The starting design was a 70-residue, three-helix minibinder modelled against an AMP-binding protein from Escherichia coli, where it covered a largely hydrophobic patch of helices and loops.

Target sequence: MQHEYALDAQDVVLQKTPCSFDVSVWEFFWPLMVGARLVMAPPEAHRDPQQLQQLIAQHRITTMHFVPSMLAAFVAALDDDAAVANCAALRQVFCSGEALSCELASRYQALVTAPLHN

Starting design: SEERNMREFQKFVLRMQREFRRRGLRSPRAKLDFYFREFRIFLRDEIGYSEREAERRARREFREIERRMQ

The two are predicted to dock like this:
């Protein structure tokens, strides 16, 4: 959700569970304000690339966010045609919170057609 | 507990998603007014905030959404 103008009513956003309720939670409502659908990721899903692939395929996720270390794990798990196909609904992926290397960005771009926004 | 609060919040968010669709709320202002009212009630009734705390927290989150609407 770091790029609020990128969402529209056709999007399906995979949202991480917040680490505590004291954290600001307005971001859970922004997709609903623009008519997008929100899917709540199970706890710890961000650490399990296979589960992420299943969620993307099952819910036709268009939009999600990574920190670079988690993006690296996700890209490493795209190791066959079926894994890549599971992510076909992705339309945009956001990455922030850490330095994103050119090498990781290139590996992502070789496997996933959805633009990577930093 | 924090675990319970997060679980109740997830239920609340899913309910808001259903209500936005069911009610046919189309304008951003109508959705925002509905969210503000329901979130205040949720904070008070399910999380246990005082009325003052619920108002302050809901207003903080509401302001962030309004800022992005502009």
């Amino acid at each position: 959700m770091q790029h609020e103008y990128a969402l529209d009513a056709q999007d399906v956003v995979l949202q991480k569970t917040p680490c505590s309720f004291d954290v600001s939670v307005w971001e859970f409502f922004w997709p609903l304000m623009v008519g997008a659908r929100l899917v709540m990721a199970p706890p710890e899903a961000h650490r399990d690339p296979q589960q992420l692939q299943q969620l993307i395929a099952q819910h036709r996720i268009t939009t999600m966010h990574f920190v670079p270390s988690m993006l690296a794990a996700f890209v490493a798990a795209l190791d066959d045609d079926a894994a890549v196909a599971n992510c076909a609904a992705l339309r945009q992926v956001f990455c922030s919170g850490e330095a994103l290397s050119c090498e990781l960005a290139s590996r992502y771009q070789a496997l996933v057609t959805a633009p990577l926004h930093n | 507990s924090e675990e319970r609060n997060m679980r109740e919040f997830q239920k609340f968010v899913l309910r808001m998603q259903r209500e936005f669709r069911r009610r046919g709320l189309r304008s951003p202002r109508a959705k925002l007014d509905f969210y503000f009212r329901e979130f205040r009630i949720f904070l008070r009734d399910e999380i246990g905030y005082s009325e003052r705390e619920a108002e302050r927290r809901a207003r903080r989150e509401f302001r962030e959404i309004e800022r992005r609407m502009q």

On binder helix 1, Phe9 lay against target Phe21, Val25, Phe28 and Phe29. Helix 2 added aromatic contacts, while Arg57 and Glu61 of helix 3 hydrogen-bonded to the target backbone between Phe21 and Trp26. All structures and outcomes were computed, and none was confirmed by experiment. Mutated positions always belong to the binder.

The binder was first altered by leucine in place of both Glu2 and Arg57, and serine in place of Met69. Its predicted grip loosened. Leucine could not reproduce the arginine's hydrogen bonds to the backbone of target Phe21 and Val23, a plausible cost even though binder Arg60 formed bonds nearby.

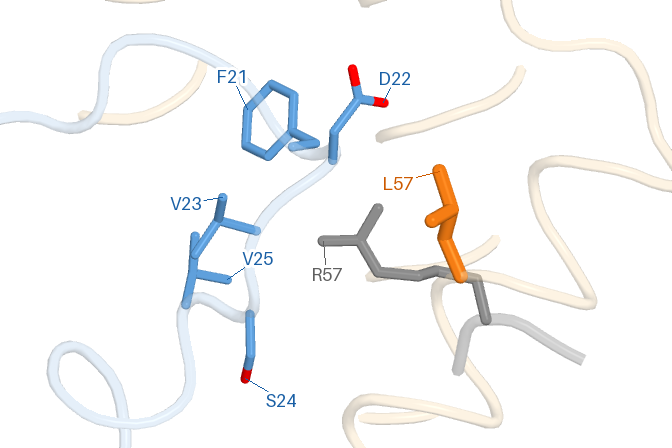
Leucine in place of Arg57 near target Phe21 and Val23, with the old side chain gray, the new one orange and target residues blue. Each close-up shows one of several predicted models, with close polar atoms joined by dashes; the discussion ignores those that don't recur across predictions.

Histidine in place of Glu61 and alanine in place of Glu64 gave a looser predicted binder than the starting design. Glu61 had hydrogen-bonded to target Ser24 and the backbone of Val25 and Trp26, whose amides suit a carboxylate. Histidine merely touched Val25, and alanine lost the contact with Trp26.

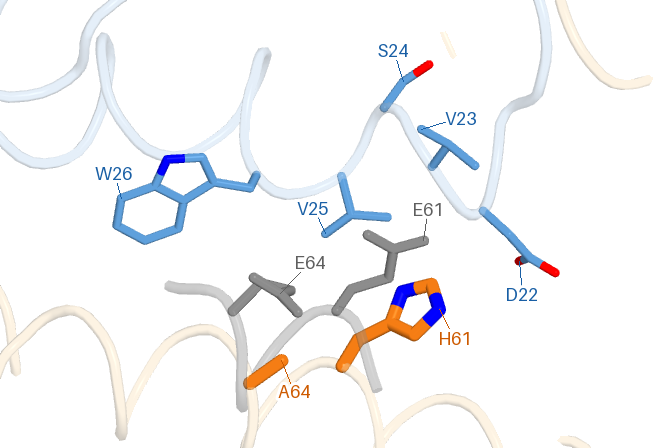
Histidine in place of Glu61 and alanine in place of Glu64, with target Ser24, Val25 and Trp26.

Asparagine in place of Glu2, with tryptophan in place of Tyr35, was predicted to strengthen binding. Asn2 added a hydrogen bond to the backbone of target Cys19, and the larger ring on helix 2 reached target Met33 as well as Phe29. Either could have helped, and both were carried forward in the current lead.

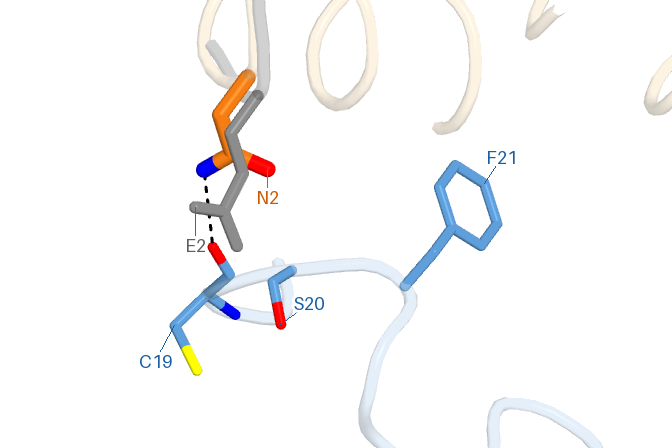
Asparagine in place of Glu2, with target Cys19, Ser20 and Phe21.

The next variant carried leucine in place of Phe39, valine in place of Leu43 and phenylalanine in place of Met69. Its modelled grip loosened greatly. Although Phe69 gained target Trp26 and Trp30, Leu39 only grazed target Val25, and binder Phe9 lost target Pro18 and Phe29. Added contact at the edge apparently could not offset poorer central packing.

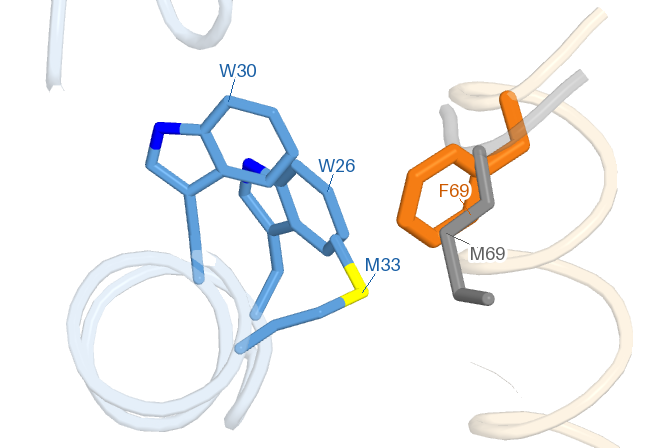
Phenylalanine in place of Met69, with target Trp26, Trp30 and Met33 and the old binder laid onto the new pose.

With tyrosine in place of both Trp35 and Phe42, and phenylalanine in place of Met69, the binder was expected to be far weaker than the current lead. Position 35 exchanged target Met33 for Val25, and Tyr42 nearly lost target Phe21, perhaps because a hydroxyl suited that nonpolar contact poorly.

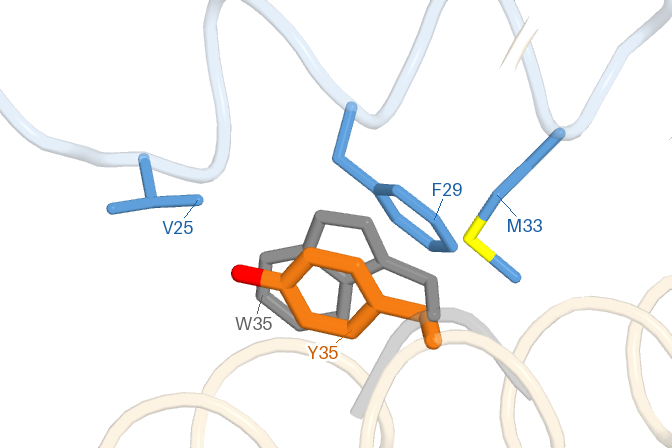
Tyrosine in place of Trp35, with target Val25, Phe29 and Met33.

Tryptophan in place of Gln10, valine in place of Leu43 and lysine in place of Glu61 were predicted to weaken binding sharply. Trp10 spread across more of the target, but lysine, a hydrogen-bond donor of opposite charge, lost the glutamate's bonds to the backbone of target Val25 and Trp26. As with histidine, that loss probably mattered.

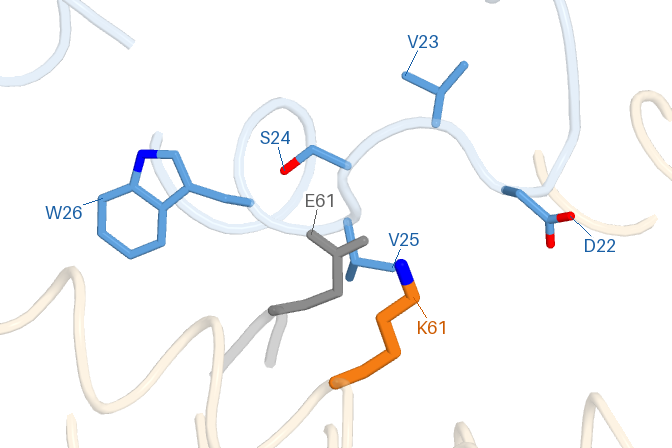
Lysine in place of Glu61, with target Ser24, Val25 and Trp26.

Valine in place of Phe9, glycine in place of Lys31 and tyrosine in place of Arg57 loosened the computed grip. Of the hydrophobic cluster around Phe9, the short valine reached only target Phe21. Positions 31 and 57 also lost their hydrogen bonds to the target backbone, so no single cause stood out.

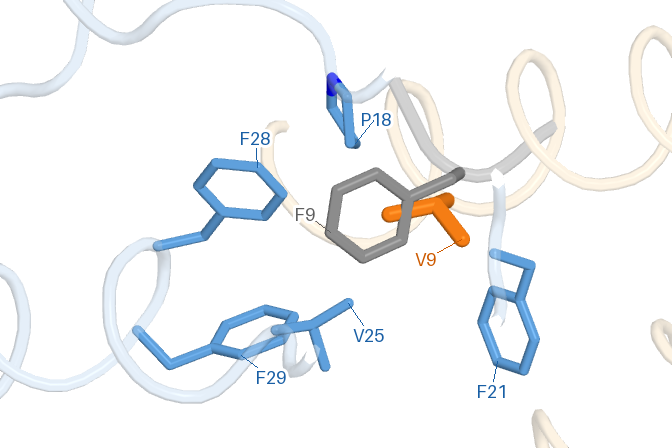
Valine in place of Phe9, with target Pro18, Phe21, Val25, Phe28 and Phe29.

A variant with proline in place of Val13, phenylalanine in place of Trp35 and threonine in place of Ile65 was modelled to bind about as tightly as the current lead, which was retained. Phe35 kept an aromatic ring against target Phe29, and Thr65 traded target Trp30 and Met33 for Phe29. Proline usually strains a helix, but no net penalty appeared.

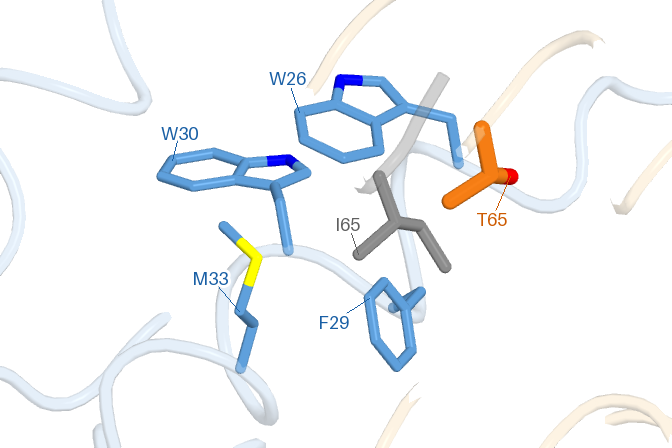
Threonine in place of Ile65, with target Trp26, Phe29, Trp30 and Met33.

Tyrosine in place of Phe20 and glutamine in place of Arg57 were predicted to weaken binding. Tyr20 kept target Leu32 but lost Met33. Glutamine, though polar, made neither of the arginine's backbone bonds, suggesting that reach or charge mattered at position 57.

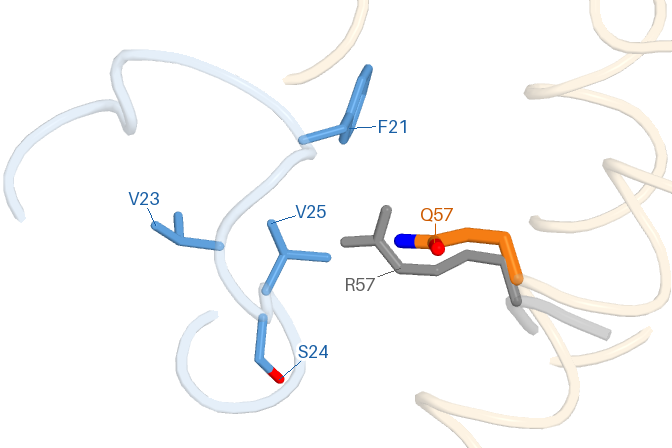
Glutamine in place of Arg57, with target Phe21 and Val23.

The binder was then given histidine in place of Asn5, tyrosine in place of Phe9 and leucine in place of Arg68. Its expected grip became much looser. His5 left target Phe21 and Leu68 lost a backbone bond to target His3, yet Tyr9 kept all its partners. The contacts did not explain so large a drop, though burying a hydroxyl may have contributed.

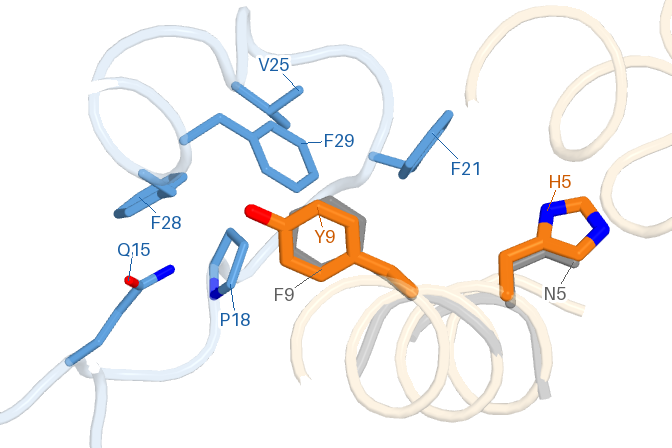
Tyrosine in place of Phe9 and histidine in place of Asn5, with target Pro18, Phe21, Val25, Phe28 and Phe29.

Tyrosine in place of Phe39 and lysine in place of Arg68 yielded a binder computed to match the current lead, and neither was kept. The ring at position 39 shifted from target Val25 to Phe29. Lys68 still lay against target Trp26 and Trp30, and the bond to target His3 seemed dispensable.

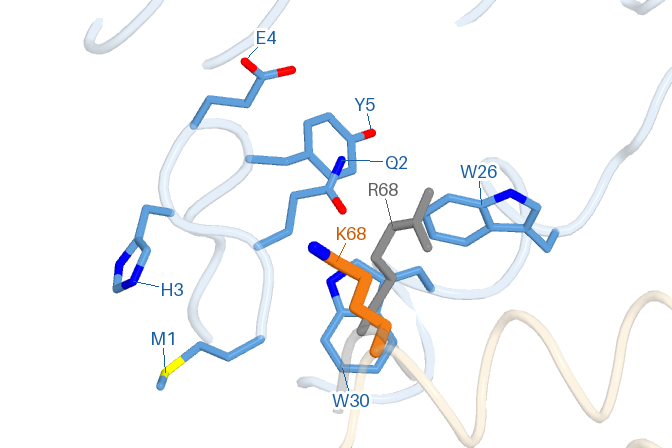
Lysine in place of Arg68, with target His3, Trp26 and Trp30.

Aspartate in place of Asn5, with phenylalanine in place of Met69, was predicted to leave binding essentially unchanged and was not adopted. Asp5 drew back from target Phe21, while Phe69 added target Trp30 and Val34. Phe69 alone was therefore unlikely to explain the earlier large losses.

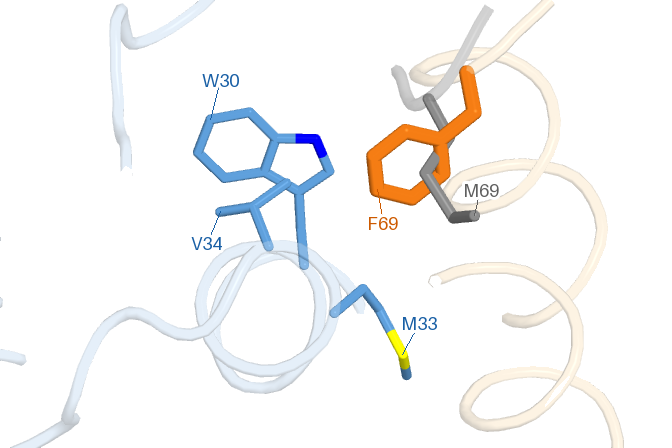
Phenylalanine in place of Met69, with target Trp30, Met33 and Val34.

Leucine in place of Phe39 and tyrosine in place of Phe42 loosened the modelled grip. These helix 2 positions lost target Val25 and most contact with Phe21, respectively, and binder Arg57 lost its backbone bonds. The phenylalanines may have helped hold the neighbouring polar contacts in position.

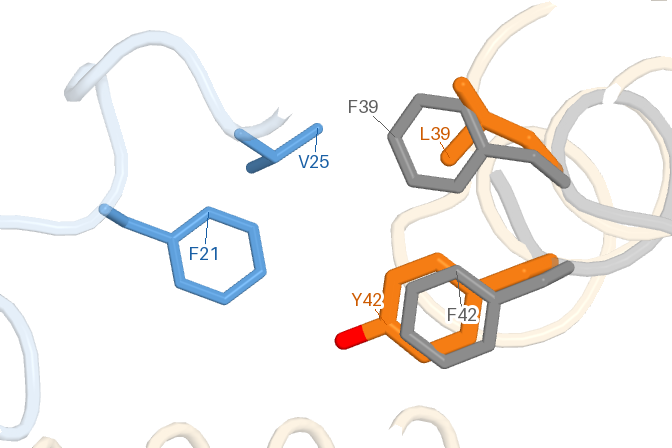
Leucine in place of Phe39 and tyrosine in place of Phe42, with target Phe21 and Val25.

Histidine in place of Phe20, with leucine in place of Phe39, gave a weaker predicted binder than the current lead. The smaller, more polar histidine only brushed target Phe29 and Leu32, and Leu39 again fell short of target Val25. Both mutations thinned the hydrophobic cover.

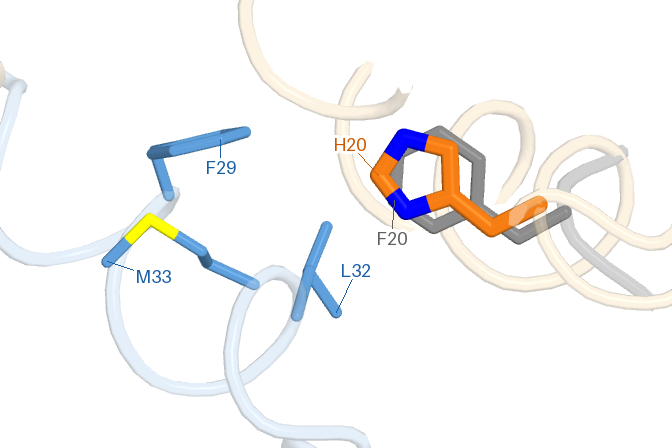
Histidine in place of Phe20, with target Phe29, Leu32 and Met33.

Leucine in place of Phe20, phenylalanine in place of Lys31 and isoleucine in place of Arg57 were calculated to weaken binding. Phe31 contacted target Phe29, Leu32 and Met33 but gave up a backbone hydrogen bond. Leu20 lost target Met33, and Ile57 left the interface. The new nonpolar contacts seemingly did not repay these losses.

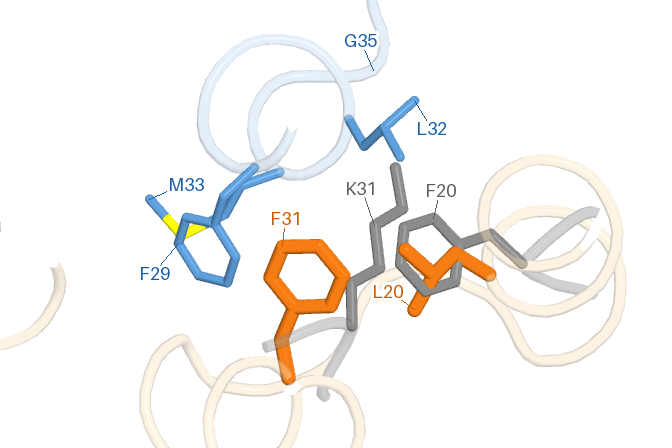
Phenylalanine in place of Lys31 and leucine in place of Phe20, with target Phe29, Leu32 and Met33.

The binder next received leucine in place of Phe9 and isoleucine in place of Leu32. Its predicted hold slackened. Ile32 preserved the contact with target Met33, whereas Leu9 kept most of its cluster but missed target Pro18. A flat aromatic ring probably filled this site better.

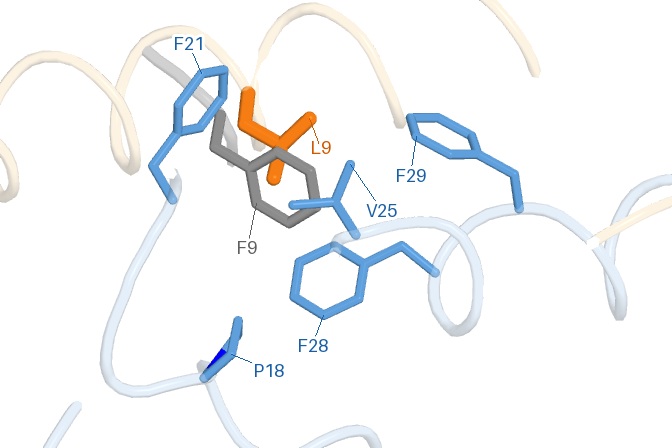
Leucine in place of Phe9, with target Pro18, Phe21, Val25, Phe28 and Phe29.

With methionine in place of Phe36, arginine in place of Phe62 and asparagine in place of Ile65, the variant was computed to bind more tightly, and it became the current lead. Positions 36 and 62 had no stable target contact before or after. Asn65 moved from target Trp26, Trp30 and Met33 to Phe29, which binder Phe20 and Lys31 also gained. The helices may have settled differently, but the contacts singled out no mutation.

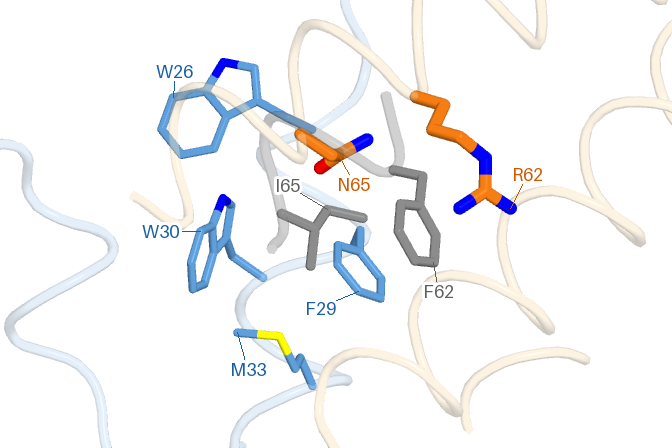
Asparagine in place of Ile65 and arginine in place of Phe62, with target Trp26, Phe29, Trp30 and Met33.

Leucine in place of Val13 and threonine in place of Gln17 were predicted to weaken binding. Leu13 added target Met40, but the shorter threonine lost the glutamine's packing and backbone hydrogen bond at target Leu38. Reaching that strand probably required the longer side chain.

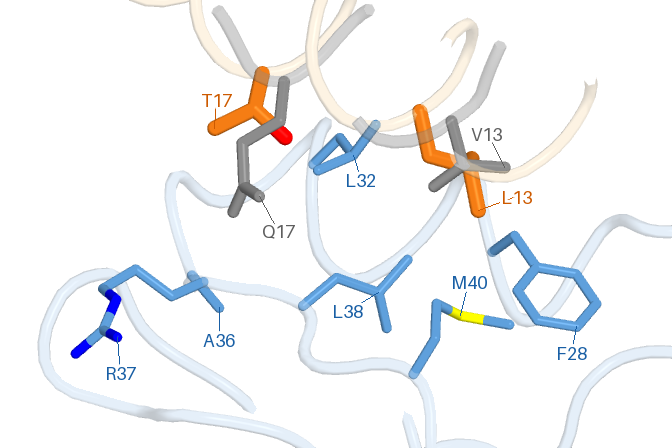
Leucine in place of Val13 and threonine in place of Gln17, with target Phe28, Leu32, Leu38 and Met40.

Tyrosine in place of Asn65 and glutamine in place of Arg68 left the modelled grip about as it was, and neither was carried forward. Tyr65 added target Trp26, and Gln68 exchanged a hydrogen bond to target Gln2 for a backbone bond to Tyr5. This edge appeared tolerant of varied chemistry.

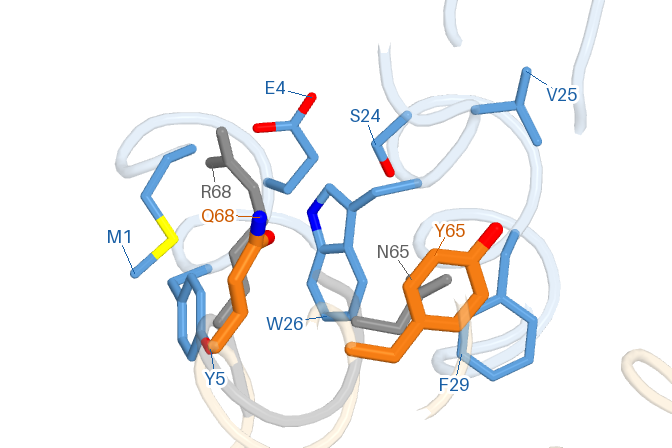
Glutamine in place of Arg68 and tyrosine in place of Asn65, with target Met1, Tyr5, Trp26 and Phe29.

The best design overall differed from the start by Asn2, Trp35, Met36, Arg62 and Asn65. It was predicted to bind far better than the starting design, with a confidently modelled interface.

Final design: SNERNMREFQKFVLRMQREFRRRGLRSPRAKLDFWMREFRIFLRDEIGYSEREAERRARRERRENERRMQ

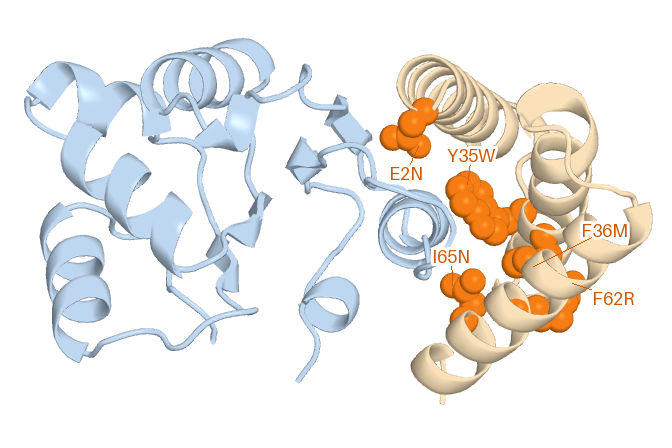
The whole final complex, with the target pale blue, the binder pale orange and side chains that differ from the start as orange spheres.

Because mutations were always tested in groups, the preferences at individual positions remained inferences. The predictions favored aromatic cover over target Phe21, Val25, Phe28, Phe29 and Leu32, supplied by phenylalanine at binder positions 9, 20 and 42, tryptophan at 35 and an aromatic ring at 39. They also favored long polar side chains that reached the target backbone: Gln17 at target Leu38, Lys31 near target Met33, Arg57 at the Phe21 loop and Glu61 at target Val25 and Trp26. Binder positions 65, 68 and 69 were more permissive. The predictions argued against shrinking the phenylalanines at 9, 20 and 39, adding hydroxyls at 9, 20 or 42, and trading backbone hydrogen bonds for extra hydrophobic contact.